Design review of a minibinder against a TlpA family disulfide reductase

The target was a TlpA family protein disulfide reductase from Gammaproteobacteria, or possibly one domain of it. Its binding site consisted mostly of loops, with a few helix and strand residues, and offered nonpolar side chains, exposed backbone and some charged groups.

Target sequence: MKKCLLNIVMGSLIFLGGCSKEGNFEFFEGGSLDIDNPGAFLVINYWAKWCAPCREEIPELNALQDEYRNQVIIAGVNFDQPIDTVLHEEKKVLGVLFPTFKIDPRIYLKLPPVTVLPETLILNSDGELLHRLIGPQTKESIAALISEKLTYEKVQPTFREAG

Starting binder, 93 residues: SILEYNRDNFLAMAEYRFQMMRERYRRSGGSEDLDAMARNVRRSVDRALERYLDVLKNEFGVSDRDLRDFRREMNRRVDEIQERIYREALRDA

Folding the sequences together gives this model.
């Protein structure tokens, strides 16, 4: 049962209620995720069908999801925000096995708009942004980052060009 | 280089958006206003270019001169993409 906070003022009932809902961001595939408390490392990957380096890295992300399933949550954002049927076709063509957000969490995270793809965001289990990575990643490159202690005060993008 | 990477990424996106226009026009049997469609796609591509330039400047420190050169080159390349795909769309219908 969900618990709601209800504030009642002066006997006239003006409800200023906040509800703790399961997940503040929904997936096209069903289900939701609480970005503010994902409970594991959250890897958000921005991808598109036209993005050649995205196609190279998607198998690496699938493998990361499979190998680290209890430590890492992988979620995608399609840059073009296609309708449901187009998204499912593009996921099939590119072999994307991780769920895709219905609404891009980027504005909620107060980040500038995504441009160059792929971009990968890594958040910790408390929803704090640890890394912004521009360019394709590997299973190993992400795994190394999630095992590392962070000393950043500001998160800046890093650029990686894959061959 | 970061400029070459951004060029390739941006142009692939622009190509895709005009090809989606071409496909929509083909499916309509040529009944939609292709000029209006092309203007709408061009506006979306132009807005995307401004975001690319902003990121190149503010996050990668690209000089104002290189940004002007990049903008000019991308505009020229998008003109070519638009003209080519516009003609292809007319042939499809």

Every binding outcome here was judged by computation from predicted structures, and neither structures nor outcomes were measured.

In the starting model, the binder's first helix laid N9, A12, M13 and Y16 against target W50. Binder Y5 and N9 hydrogen-bonded to the backbone of target L117, and binder Y16 to target E90. From the second helix, Y52 and V55 met target T115, while E59 formed a salt bridge with target R132. Each mutant was made from the best design so far, called the parent sequence, and all mutations were in the binder.

Relative to the parent sequence, Y to H at position 16 together with E to D at position 59 greatly weakened the predicted association. H16 still lay against target W50 but lost the tyrosine's contact with D80 and its hydrogen bond to E90. D59 kept a contact with target P157 but lost the salt bridge to R132. Both shorter side chains probably fell short of their polar partners, although the cost could not be divided between them.

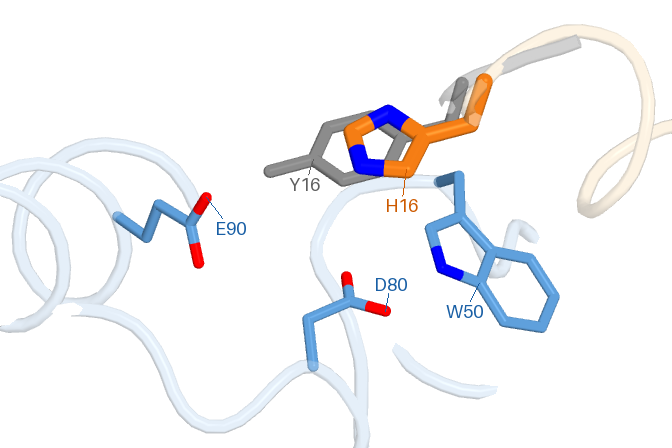
Y to H at position 16, with the old side chain in gray, the new one in orange, and target W50, D80 and E90 in blue. The close-ups each come from a single predicted structure, whose polar contacts are dashed; the description keeps to bonds found in a majority of the models.

With M to Y at position 13, in the first helix, predicted binding trailed that of the parent sequence. Methionine had rested on target W50, and tyrosine kept that contact while also reaching target F79. The contacts alone did not explain the decline, though a rigid ring may have fitted less comfortably than a flexible chain.

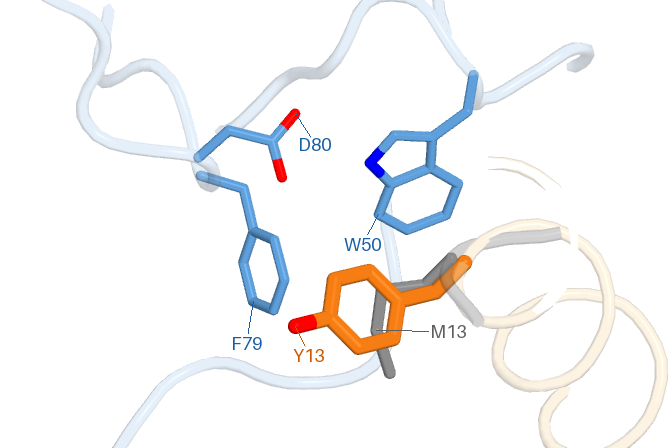
M to Y at position 13, beside target W50, F79 and D80.

When N to W at position 9 was applied, contact with the target was predicted to weaken sharply. The mutant could not be placed reliably on the target. Asparagine had fitted against target W50 and V116 while hydrogen-bonding to the L117 backbone, an arrangement that a bulky indole probably could not reproduce.

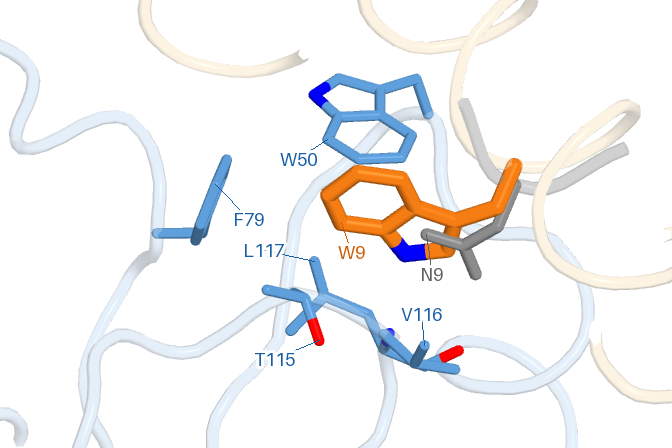
N to W at position 9, with target W50, F79, T115, V116 and L117.

The computed effect of N to M at position 6, judged against the parent sequence, was neutral. This first-helix asparagine had only grazed target V116, whereas methionine settled against it. Elsewhere, binder R51 lost its contact with target P113. The added nonpolar contact brought no net benefit, and N6 was kept.

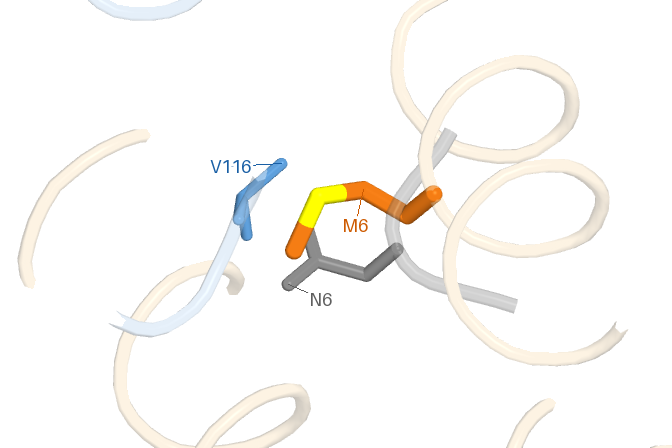
N to M at position 6, next to target V116.

In comparison to the parent sequence, the binder carrying S to Q at position 1 showed essentially no change in predicted affinity. The terminal serine had brushed target E161, and glutamine found no stable partner. Binder R51 again lost target P113, suggesting that neither contact mattered much. The mutation was not carried forward.

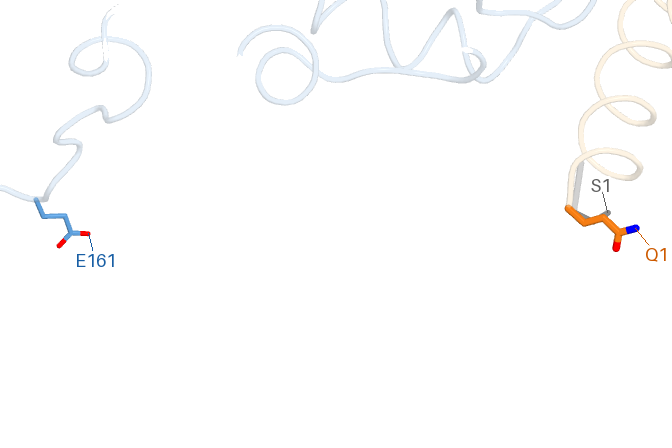
S to Q at position 1, with target E161.

Relative to the parent sequence, Y to T at position 16 greatly weakened the modelled association, and no dependable bound arrangement emerged. Tyrosine had spanned target W50 and D80 and hydrogen-bonded to E90. Threonine also has a hydroxyl, but holds it close to the backbone, so it presumably offered neither the reach nor the broad face of the ring.

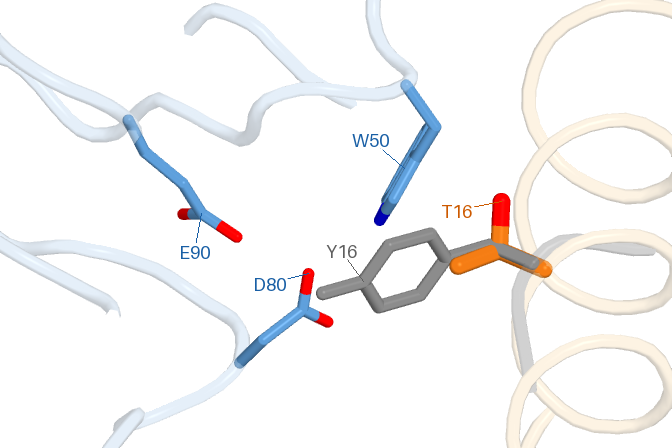
Y to T at position 16, with target W50, D80 and E90.

For the mutant combining N to L at position 9 with Y to N at position 16, predicted binding fell far behind that of the parent sequence. Its position on the target was uncertain. Leucine's side chain could not replace the hydrogen bond to the target L117 backbone, and asparagine lacked the long aromatic group that had linked target W50 and E90. Either change, or both, could have been responsible.

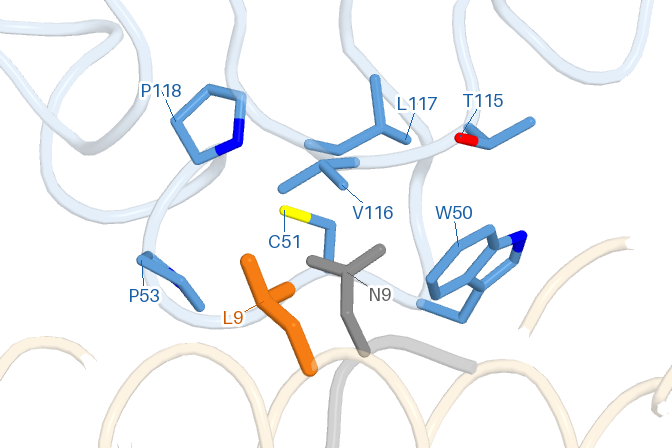
N to L at position 9, with target residues including W50, P53, V116 and L117.

When I to W at position 2 was applied, binding was expected to weaken. Near the start of the first helix, isoleucine had leaned on target F159, whereas tryptophan met target I134. Binder R51 gained a contact with target T115, but binder Y5 and N9 both lost theirs with target V116. The large ring may have reached its new partner at the cost of shifting the helix.

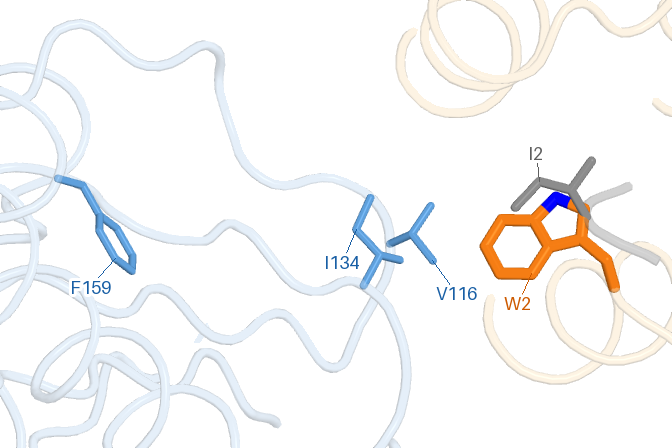
I to W at position 2, with target V116, I134 and F159.

The effect of M to F at position 13 on predicted binding, judged against the parent sequence, was a large reduction. Like tyrosine, phenylalanine kept target W50 and added F79, which strengthened the inference that a ring suited this position poorly. The contacts did not reveal why phenylalanine fared worse than tyrosine.

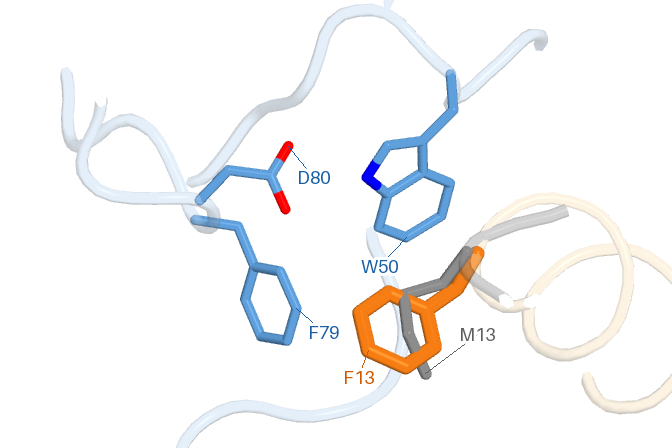
M to F at position 13, beside target W50, F79 and D80.

Compared with the parent sequence, the binder carrying I to V at position 2 showed about the same computed affinity. The smaller valine only skimmed target F159, where isoleucine had made a steady contact, and binder N9 gained packing against target L117. Trimming this side chain appeared tolerable, but I2 stayed.

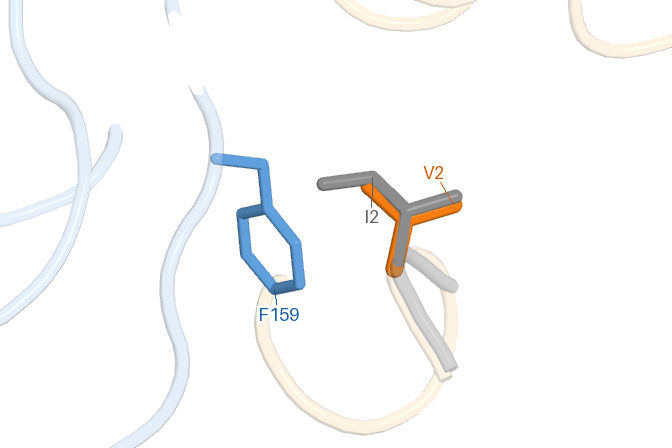
I to V at position 2, next to target F159.

Relative to the parent sequence, M to V at position 13 severely weakened the predicted association. The model gave no trustworthy placement for the mutant. Valine is nonpolar like methionine, but its short, branched side chain may have failed to reach target W50, and it is also less favorable in a helix.

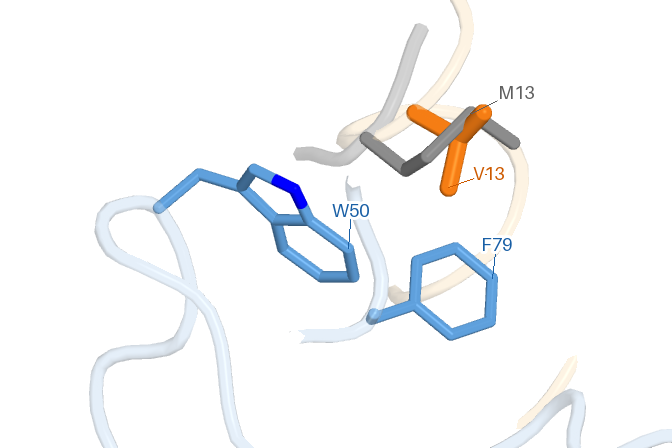
M to V at position 13, with target W50 and F79.

With Y to H at position 52, in the second helix, predicted binding surpassed that of the parent sequence. Tyrosine had contacted target T115 and V116 and hydrogen-bonded to the T115 backbone, while histidine kept only the packing against T115. The contacts therefore did not account for the gain, although a smaller ring might have sat more easily against this loop. This mutant became the parent sequence.

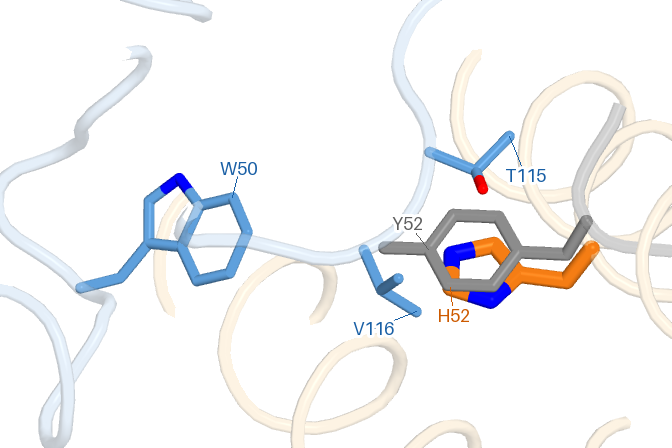
Y to H at position 52, with target W50, T115 and V116.

When A to M at position 12 and E to Y at position 59 were applied together, contact with the target was predicted to weaken greatly. M12 touched target W50 as alanine had, adding bulk without a new partner. Y59 lay against target P112 and P157 and gave up the salt bridge to R132. Crowding at W50 and loss of the charge pair were both plausible causes, and neither mutation was tried alone.

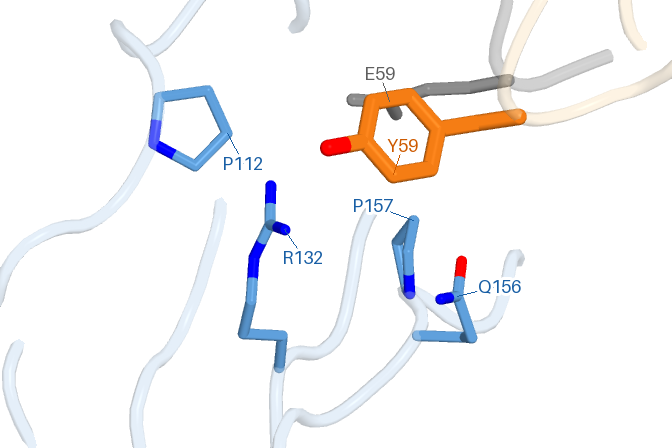
E to Y at position 59, with target P112, R132, Q156 and P157.

The computed effect of R to L at position 51 with V to F at position 55, judged against the parent sequence, was an improvement. Position 51 stayed peripheral, with arginine grazing target T115 and leucine grazing P113 and T115. At position 55, valine had met only target T115, whereas phenylalanine also covered V116 and I134. Extending the second helix's reach over this nonpolar patch seemed a reasonable explanation, but no mutant separated the two mutations. Both joined H52 in the parent sequence.

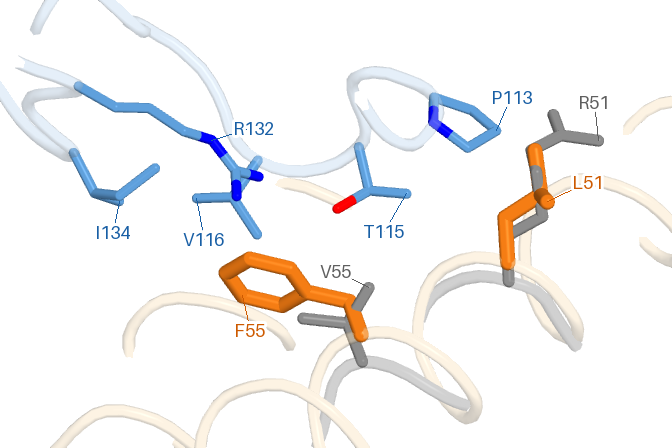
V to F at position 55 and R to L at position 51, with target P113, T115, V116, R132 and I134.

In comparison to the parent sequence, the binder carrying R to P at position 17 showed a large loss of predicted affinity and could not be positioned with confidence. Arginine had made only glancing contact with target F79, so little direct interaction was at stake. Proline lacks the backbone NH needed for helical hydrogen bonding, and it probably distorted the first helix right beside binder Y16.

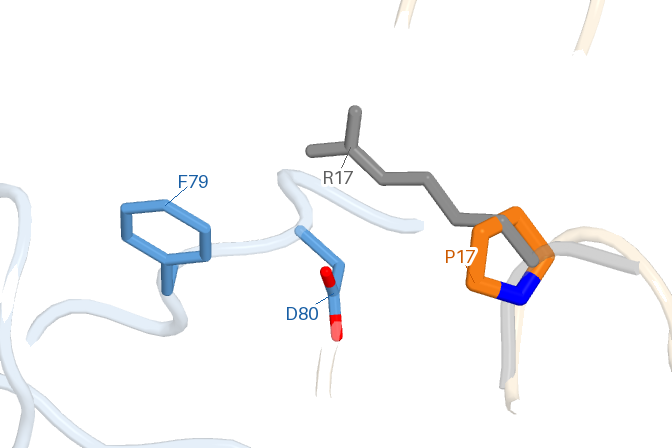
R to P at position 17, with the mutant laid onto the parent's pose near target F79 and D80.

Relative to the parent sequence, Y to L at position 16 greatly weakened the computed association, leaving the bound geometry unresolved. In this parent, tyrosine lay against target W50 and hydrogen-bonded to E90. Leucine offered nonpolar surface but neither a ring nor a hydroxyl. Taken with the histidine, threonine and asparagine mutants, this suggested that the position needed both an aromatic face and a long polar reach.

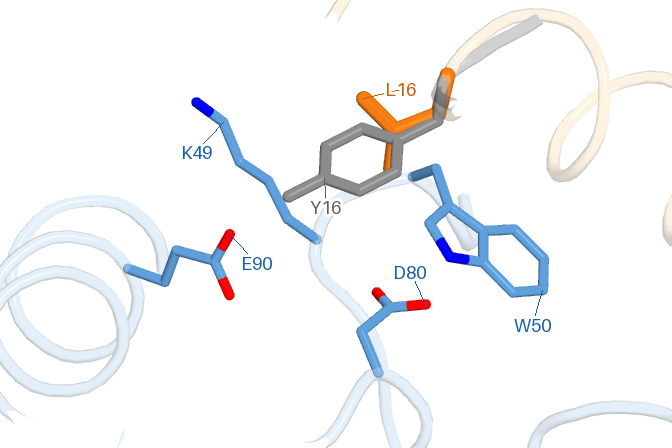
Y to L at position 16, with the mutant laid onto the parent's pose near target K49, W50, D80 and E90.

With M to K at position 13, modelled binding trailed that of the parent sequence. Lysine kept methionine's contact with target W50, added F79 and hydrogen-bonded to the T115 backbone, but binder N9 lost its contact with target W50. That loss, or the cost of placing a charge among nonpolar groups, may have outweighed the additions. Across all the replacements here, methionine's flexible, unbranched and uncharged chain appeared to fit best.

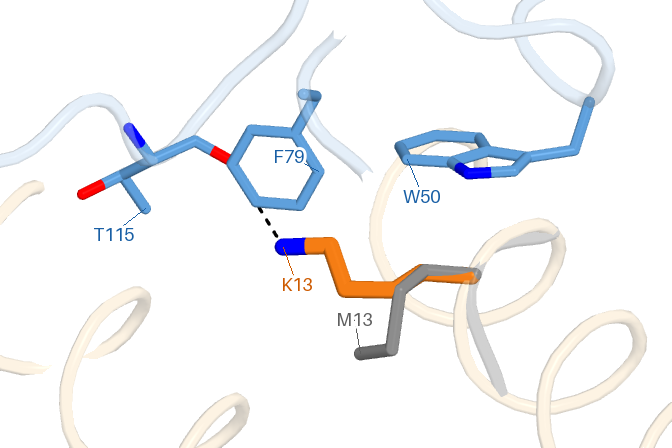
M to K at position 13, with the parent binder laid onto the new pose beside target W50, F79 and T115.

The best design overall carried R to L at position 51, Y to H at position 52 and V to F at position 55, all in the second helix. Its predicted binding was far better than that of the starting binder, and its interface was modelled with confidence.

Final binder: SILEYNRDNFLAMAEYRFQMMRERYRRSGGSEDLDAMARNVRRSVDRALELHLDFLKNEFGVSDRDLRDFRREMNRRVDEIQERIYREALRDA

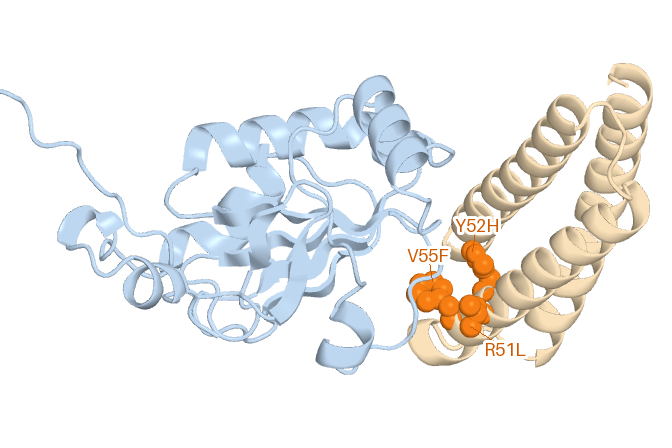
The whole final complex, with the target in pale blue, the binder in pale orange, and the side chains that differ from the start as orange spheres.

The predictions favored a binder whose first helix fitted closely around target W50. That meant a compact amide at position 9 to hydrogen-bond to the target L117 backbone, a flexible nonpolar methionine at 13, and a tyrosine at 16 to cover W50 and reach target E90. Binder Y5, which met target P53, V116 and the L117 backbone, was never varied. Binder A12 also lay against W50 but was changed only in a pair, so the case for keeping it small remained tentative.

On the second helix, the predictions favored histidine over tyrosine at 52, which contacted target T115 and V116 in the final model. They also favored phenylalanine at 55, reaching target V116 and I134, in combination with leucine at 51. Glutamate at 59 looked worth keeping for its salt bridge to target R132, although both mutants that lost it carried another mutation. Positions 1 and 6 tolerated the changes tried, and position 2 accepted valine.

The predictions argued against tryptophan at 2 or 9, rings, valine or lysine at 13, shorter side chains at 16, and proline within the first helix. Extra contacts alone were a poor guide, since every replacement at 13 that reached target F79 was predicted to bind less well than its parent.